Engineer: The target is a Zn-dependent hydrolase of the beta-lactamase fold-like protein type from Candidatus Jorgensenbacteria, possibly a single domain: MIITYHGGNYFKIQSGEISFLIDPLNQRAFKGAAVAINTIKPSAVDFSDSSNGACFWIDHQGEYEKNGIHISGWSIGNENGIEKTAYLVDFDDVKFAILGHATGELPKDFIERFEGTDVMIVPAGGKPFIAQAELARFIRQIEPSIIIPSLFSDIGLFLKEFNGQDKPRAEEKFVFKKKDLTSGAMEIKHLEDKK

The starting binder is a nanobody, numbered sequentially: QVQLVESGGGLVQPGGSLRLSCAASRSLSRFQLVGWYRQAPGKERESVASHGTVGRTSYADSVKGRFTISRDNAKNTVYLQMNSLKPEDTAVYYCTTLDTMELELSWGQGTQVTVSS

In silico complex, binder last:
């Protein structure tokens, strides 16, 4: 699998010929993608262009399946006219937890719902997003193999909660196989904004 | 916080045209979305048209082919050209902006559009 970061909460996750998008920031992103999810509504990209059937998009809570990708979404609030959704995505036998644009405490039942997460994508910038101490407590209860920061200009507050790790260098992409992940390792993968 | 000021509303006959303007107090390039919503009496606010910083415009099905969203970056102004107006287009029209990094959705005070003979 290959994960690339494109700023904000915009990620592309690819396995073979299949890719899915998280919070894309431009309409060209939908070209060639099987699925796109938005953790925020309203979103930066117009979804009417995906109505061609080329990309299946999701912007609210529910249960979905497309091209062997399984998606579960749960609302995490509607604040100031902005609807927020967190997702669990099962893609090519890898479980991704996508916390999106979370601002407050996560629902208590998320500990059970996100059990067995391999890769967790988390808002690591602090205000206006979830307090980093609270985020770190949630991450430690789940113990994912990989943690990927999003929605940051500086990850210093996030890294402070994980004092046992040296500051990771920004990487261009994360390339991995499920079998090579160490369960519960909580390894931080700091991805470079690939504009 | 961004300030948004709408103008250009008024009374118009069916089949007429109006151009709404929205002046922003900050550069439009900072927003991931700029758009127009409307609210008719007794109804919920609905999206009419939107424009991302990169990419294509979006329109509600009820206004496609009649309305056009555009922008003038030099004036920090967003426009809504409304043609072939119908009585059901009668509403207060609101300009909106979304800053996804600040989680800020901003609204103007609105401008009234009335389509009536």
């Amino acid at each position: 699998m290959i994960i690339t970061y494109h700023g904000g909460n915009y990620f592309k996750i690819q396995s073979g010929e299949i890719s899915f998008l998280i919070d894309p920031l431009n309409q060209r992103a939908f070209k060639g993608a099987a699925v796109a999810i938005n953790t925020i509504k309203p979103s930066a990209v117009d979804f009417s262009d995906s109505s061609n059937g080329a990309c299946f998009w999701i912007d609210h809570q529910g249960e979905y399946e497309k091209n062997g990708i399984h998606i579960s979404g749960w609302s995490i609030g509607n604040e100031n006219g902005i609807e927020k959704t967190a997702y669990l995505v099962d893609f090519d036998d890898v479980k991704f937890a996508i916390l999106g644009h979370a601002t407050g405490e996560l629902p208590k039942d998320f500990i059970e719902r996100f059990e067995g997460t391999d890769v967790m994508i988390v808002p690591a910038g602090g205000k206006p997003f979830i307090a980093q101490a609270e985020l770190a407590r949630f991450i430690r209860q789940i113990e994912p193999s990989i943690i990927i920061p999003s929605l940051f200009s500086d990850i210093g507050l996030f890294l402070k909660e994980f004092n046992g790790q040296d500051k990771p260098r920004a990487e261009e992409k994360f390339v991995f196989k499920k079998k090579d992940l160490t369960s519960g390792a909580m390894e931080i993968k700091h991805l470079e904004d690939k504009k | 916080q961004v300030q948004l000021v709408e103008s250009g509303g008024g009374l118009v006959q069916p089949g007429g045209s109006l151009r709404l303007s929205c002046a922003a107090s900050r550069s439009l390039s900072r927003f991931q979305l700029v758009g127009w919503y409307r609210q008719a009496p007794g109804k919920e606010r609905e999206s009419v048209a939107s424009h991302g910083t990169v990419g294509r415009t979006s329109y509600a099905d009820s206004v496609k082919g009649r309305f056009t969203i555009s922008r003038d970056n030099a004036k920090n102004t967003v426009y809504l050209q409304m043609n072939s107006l119908k009585p059901e287009d009668t509403a207060v029209y609101y300009c909106t902006t979304l800053d996804t990094m600040e989680l800020e959705l901003s609204w103007g005070q609105g401008t009234q559009v009335t389509v009536s003979s």

How does it sit?

Analyst: Every structure and binding outcome here is a prediction, with no measured affinity behind it. The binder's CDR3 lays Leu98, Met101, Leu103 and Leu105 against a largely nonpolar target surface including Pro42, Ile82, Phe129 and Leu151. CDR1 touches the target's Ala44, while CDR2 meets its polar Asn26, Gln27, Asp46 and Asp49.

Engineer: Binder Leu98 rests on target Pro42 and Ser43, while Leu33 grazes target Ser43 and Ala44, and Glu102 grazes Pro128. What should Leu33Asn/Leu98Ser/Glu102Val do?

Analyst: It is expected to diminish binding, and no reliable pose emerges. Serine may be too small and polar to cover the proline, though the substitutions aren't tested separately.

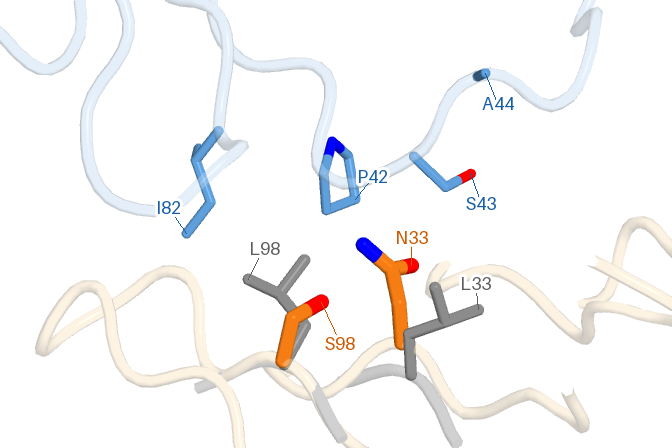
Leu98Ser and Leu33Asn near target Pro42, Ser43 and Ala44, with old side chains gray, new ones orange and target residues blue. Only one of the repeated predictions is pictured each time, with dashes for its possible hydrogen bonds; the description keeps to bonds found in a majority of the models.

Engineer: Ser58 touches target Asp46, and Leu103 lies against target His101, Pro128 and Phe129. Would Ser58Asn/Leu103Ala strengthen the grip?

Analyst: No, the predicted grip weakens, and the binder's placement becomes uncertain. Alanine probably cannot reach the rings that leucine covers.

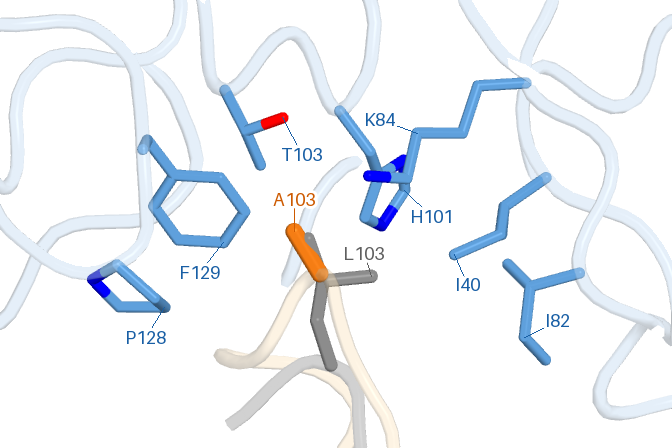
Leu103Ala beside target His101, Pro128 and Phe129.

Engineer: Met101 meets target Leu151, and Leu105 meets target Pro42, Gly81 and Ile82. Does Ser58Asn/Met101Gln/Leu105Ile, again changing the Asp46 contact, outperform the starting design?

Analyst: It underperforms in the model, with no dependable pose. Glutamine brings an amide to a greasy contact and isoleucine branches nearer the backbone; either could hurt, as could Asn58.

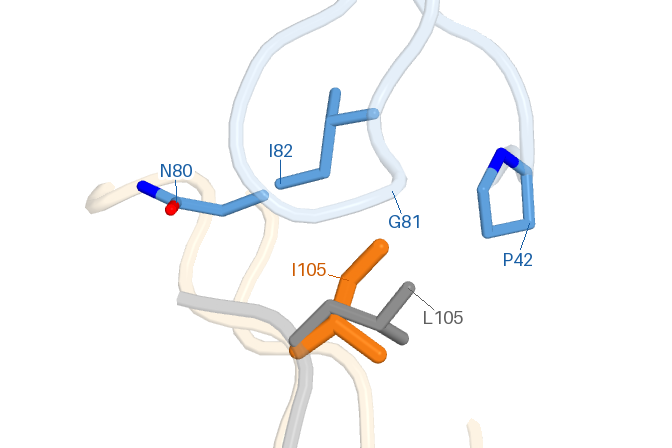
Leu105Ile near target Pro42, Gly81 and Ile82, with the mutant overlaid on the earlier design's pose.

Engineer: Next to Leu103 and its three target rings, Glu104 only brushes target Ile82. With Leu103Gln/Glu104Gly, would the binder hold more firmly?

Analyst: Less firmly, by prediction, and without a clear placement. Glutamine may suit those rings poorly, and glycine may loosen the loop.

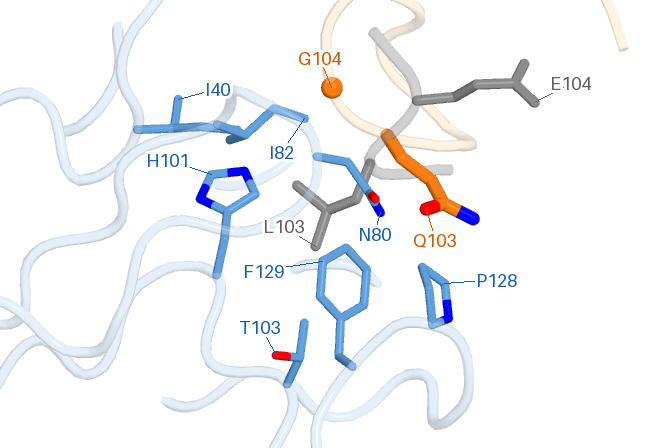
Leu103Gln and Glu104Gly near target Ile82, His101 and Phe129, overlaid on the earlier design's pose.

Engineer: What is the effect of Ser58Ile/Glu104Asn, at the contact with target Asp46 and the light touch on Ile82?

Analyst: Essentially none is expected, so the starting design stays. Both new residues keep those partners, although binder Leu103 loses target Pro128. Neither original side chain seems essential in this pose.

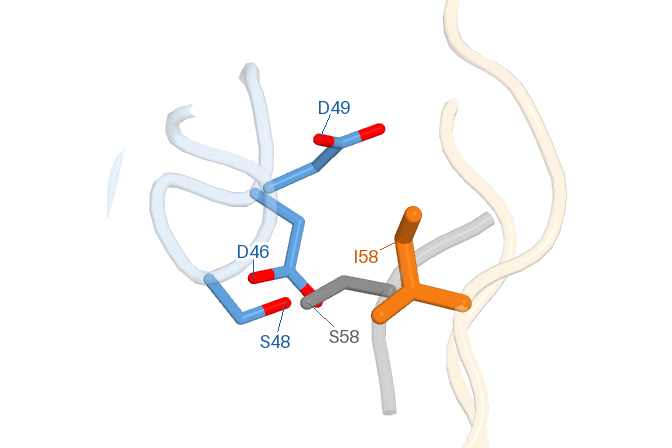
Ser58Ile beside target Asp46, Ser48 and Asp49.

Engineer: Arg56 touches target Gln27 and forms a salt bridge with Asp49. Would Arg56Ala/Leu103Phe/Leu105Ala, also replacing the leucines on target Phe129 and Ile82, tighten the grip?

Analyst: No, modelled binding weakens and the pose is unresolved. The alanines remove a charge pair and nonpolar bulk, so I can't judge the phenylalanine alone.

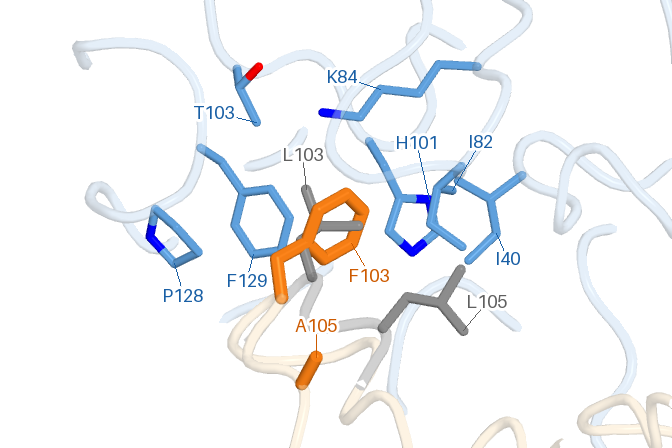
Leu103Phe and Leu105Ala near target Ile82, His101 and Phe129.

Engineer: Gln32 sits on target Ala44, Leu33 barely reaches that area, and Met101 rests on target Leu151. Does Gln32Trp/Leu33Thr/Met101Ile beat the starting design?

Analyst: It is predicted to fall short, with no trustworthy pose. Tryptophan might crowd the surface, or isoleucine lack methionine's flexible reach.

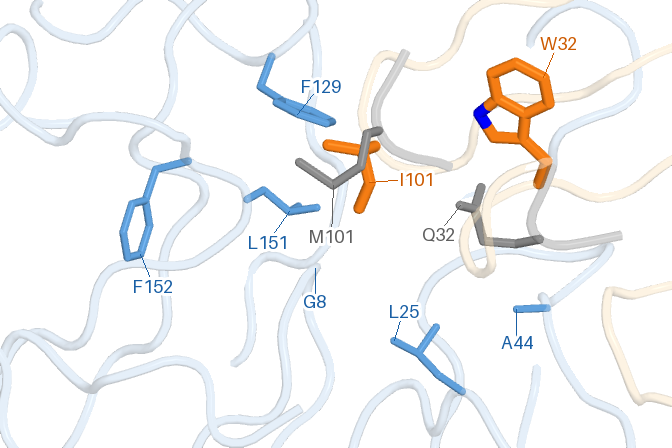
Met101Ile and Gln32Trp near target Leu151 and Ala44.

Engineer: Thr100 skims target His101 and Phe129, which Leu103 also covers. Would Thr100Arg/Leu103Gly hold more firmly?

Analyst: Less firmly, the model says, and it cannot place the binder reliably. Glycine removes the leucine's packing, while arginine adds a bulky charge to mostly nonpolar surroundings. Both could contribute.

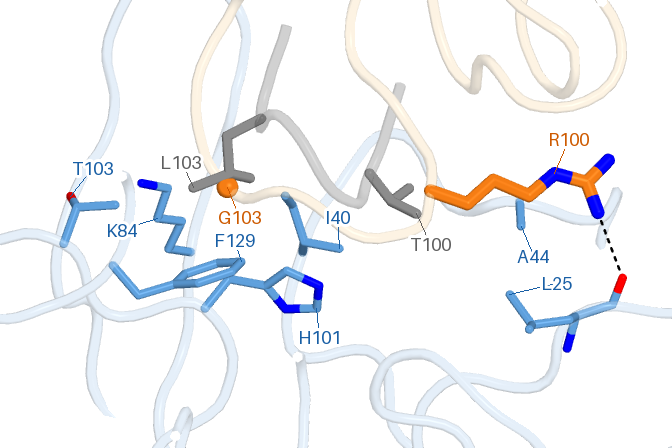
Leu103Gly and Thr100Arg near target Ile40, His101 and Phe129.

Engineer: Leu33 has only slight contact with target Ser43 and Ala44, as does Thr100 with His101 and Phe129. What should Leu33Asn/Thr100Val do?

Analyst: It is expected to enhance binding greatly, and becomes the working design. The pose shifts: Asn33 settles on target Pro42, and Val100 on target Leu25 and Ile40. Binder Tyr37 and Ser47 gain target Ala44, and binder Ser50 gains Val45. Swapping threonine's hydroxyl for a methyl plausibly suits the hydrophobic patch, though the credit belongs to the pair. Asn33 also appears in the first mutant, so it evidently doesn't guarantee a gain.

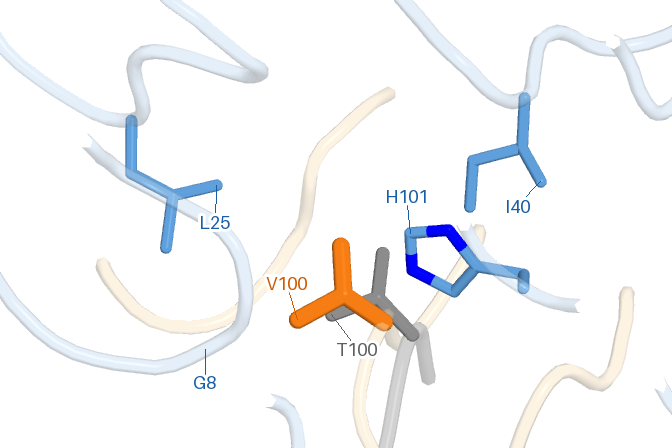
Thr100Val among target Gly8, Leu25, Ile40 and His101.

Engineer: Now Asn33 touches target Pro42, Thr57 grazes target Phe47, and Ser58 contacts that ring and hydrogen-bonds to the target's Asp46 backbone. Would Asn33Tyr/Thr57Ser/Ser58Leu strengthen the grip?

Analyst: No, predicted binding stays roughly level, and the working design stands. In a shifted pose, Tyr33 hydrogen-bonds to the target's Ile40 backbone, Ser57 pairs backbones with target Ser48, and Leu58 covers target Val45 through Phe47. Losing Ser58's hydrogen bond and the recent Ala44 contacts may offset those gains.

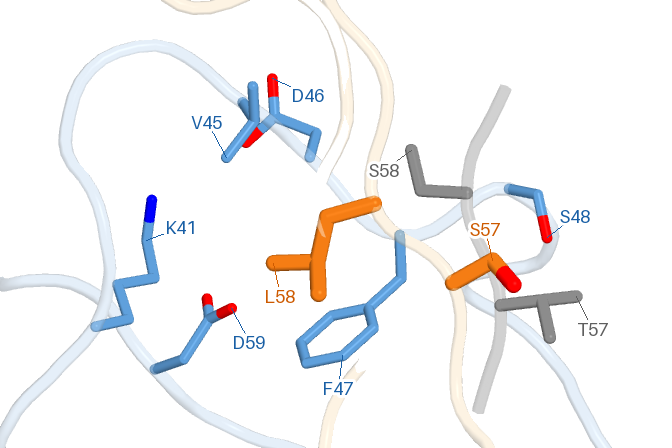
Ser58Leu and Thr57Ser along target Val45, Asp46, Phe47 and Ser48.

Engineer: Binder Ser50 meets target Val45 and Phe47, Gly52 hardly reaches Phe47, and Val54 contacts target Pro24, Asn26, Gln27 and Phe30. Does Ser50Thr/Gly52Ala/Val54Ala outperform the working design?

Analyst: It does in the prediction, and all three substitutions carry forward. Thr50 keeps both partners, and Ala52 now rests on Phe47. Ala54 gives up Phe30 but hydrogen-bonds through its backbone to Gln27. Binder Tyr37 and Ser47 lose target Ala44. Small methyl additions around Phe47, with less bulk at 54, probably seat CDR2 more snugly.

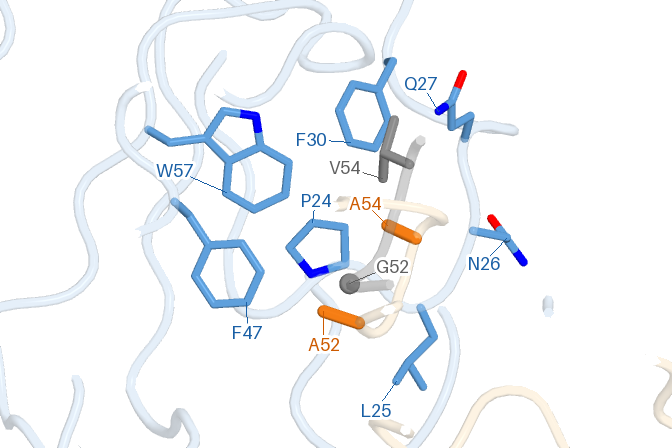
Val54Ala and Gly52Ala near target Pro24, Asn26, Gln27 and Phe47.

Engineer: Thr53 lies on target Leu25 and hydrogen-bonds to the Pro24 backbone, while Leu103 still covers target His101, Pro128 and Phe129. Would Thr53Asn/Leu103Ile hold more firmly?

Analyst: Far less firmly, as modelled. Asn53 finds no stable partner, and Ile103 trades Pro128 for Ile82. The pose moves, and despite new CDR1 contacts, binder Asn33, Thr50 and Ala52 lose target Pro42, Val45 and Phe47 respectively. Threonine's combination of hydroxyl and methyl may anchor CDR2, though the reshaped side chain at 103 could share the blame.

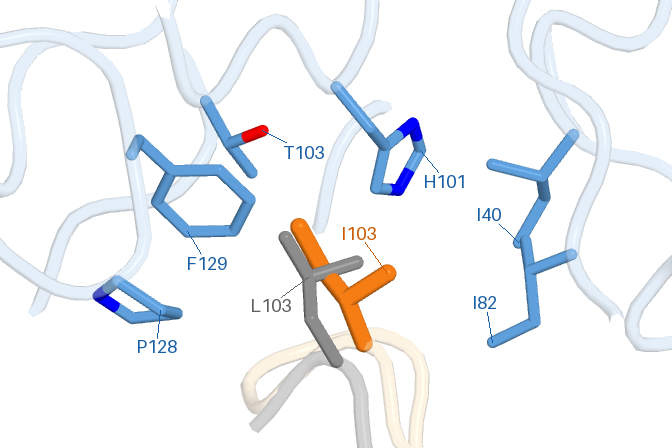
Leu103Ile beside target Ile82, His101, Pro128 and Phe129.

Engineer: Val100 contacts target Ile40 and makes a backbone hydrogen bond to His101; Met101 touches target Gly8 and Leu151. What should Val100Pro/Met101Arg do?

Analyst: It is expected to diminish binding sharply, leaving no credible pose. Proline restricts the backbone and has no amide hydrogen to donate, while arginine brings charge to a nonpolar contact. Either could unseat CDR3.

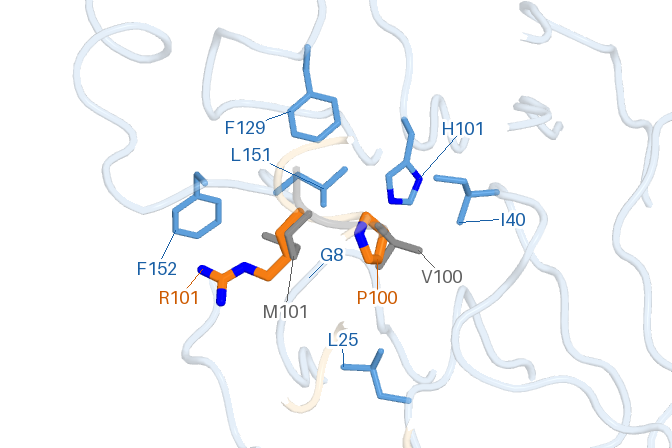
Met101Arg and Val100Pro near target Gly8, Ile40, His101 and Leu151.

Engineer: Phe31 rests on target Leu25, and Thr57's backbone hydrogen-bonds to target Ser50. Would Phe31Trp/Thr57Tyr improve the grip?

Analyst: No, the computed grip weakens. Trp31 adds target Gly7 and Gly8, and Tyr57 keeps the bond while leaning on target Ser50. However, binder Thr53 loses its hydrogen bond to the target's Pro24 backbone, suggesting that the larger rings disturb a more valuable contact.

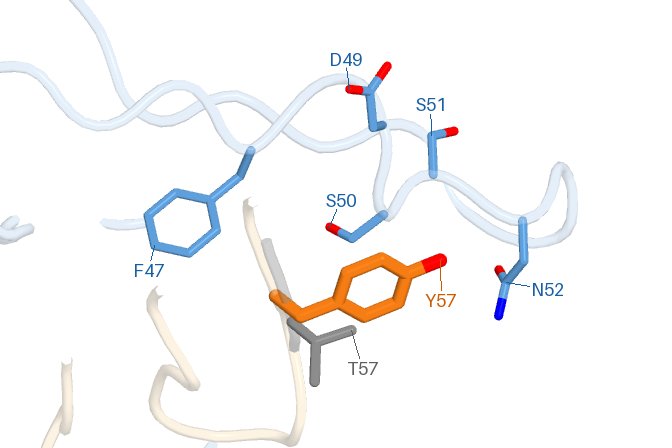
Thr57Tyr near target Phe47, Asp49, Ser50 and Asn52.

Engineer: Thr50 sits against target Val45 and Phe47, and Ala54 against target Pro24 and Asn26, with its backbone bond to Gln27. Does Thr50Leu/Ala54Met surpass the working design?

Analyst: It is predicted to underperform by a wide margin. Leu50 exchanges Val45 for Pro42, and Met54 pairs backbones with target Leu25, dropping Pro24 and Gln27. Some contacts appear elsewhere, but binder Asn33 loses Pro42, Ala52 loses Phe47, and Thr53 loses its Pro24 bond. The longer side chains probably push CDR2 out of its close fit.

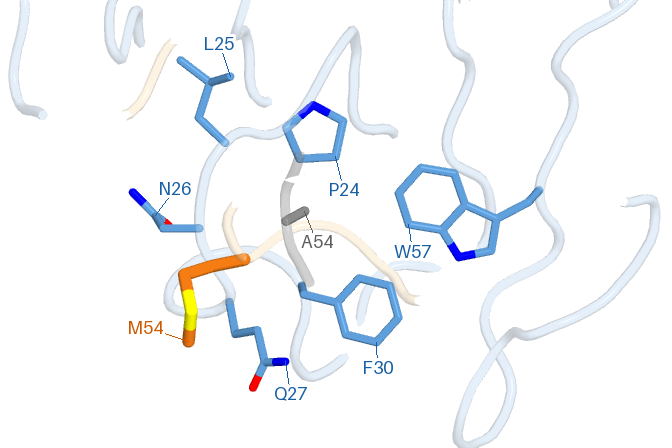
Ala54Met among target Pro24, Leu25, Asn26 and Gln27.

Engineer: Which design comes out best overall?

Analyst: The one carrying Leu33Asn/Ser50Thr/Gly52Ala/Val54Ala/Thr100Val, with a confidently modelled interface and far better predicted binding than the start: QVQLVESGGGLVQPGGSLRLSCAASRSLSRFQNVGWYRQAPGKERESVATHATAGRTSYADSVKGRFTISRDNAKNTVYLQMNSLKPEDTAVYYCTTLDVMELELSWGQGTQVTVSS

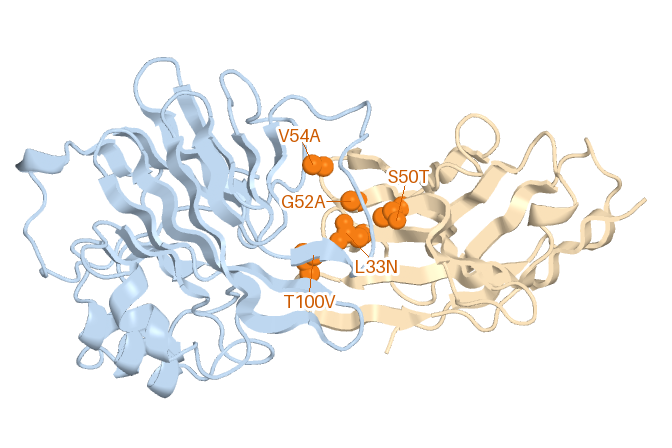
The whole final complex, target pale blue and binder pale orange, with side chains that differ from the start as orange spheres.

Engineer: So what does this target want from a binder?

Analyst: The predictions favor a hydrophobic CDR3: Leu98 on target Pro42 and Ile82, Val100 on Ile40, Met101 on Leu151, Leu103 on His101, Pro128 and Phe129, and Leu105 on Gly81 and Ile82. In CDR1, Phe31 covers target Leu25 and Asn33 meets Pro42.

In CDR2 they favor compact side chains: Thr50 and Ala52 against target Phe47, Thr53 bonded to the target's Pro24 backbone, and Ala54 beside Asn26. Binder Arg30, Arg56 and Lys64 add salt bridges to target Asp193, Asp59 and Asp49 respectively, though their worth in this pose is untested. Positions 33 and 58 show some tolerance.

Since substitutions always come in groups, single positions remain inferences. Still, the predictions argue against shrinking or reshaping CDR3's leucines, putting charge or proline at binder positions 100 and 101, enlarging 50 and 54 together, or gaining contacts at the expense of Thr53's hydrogen bond.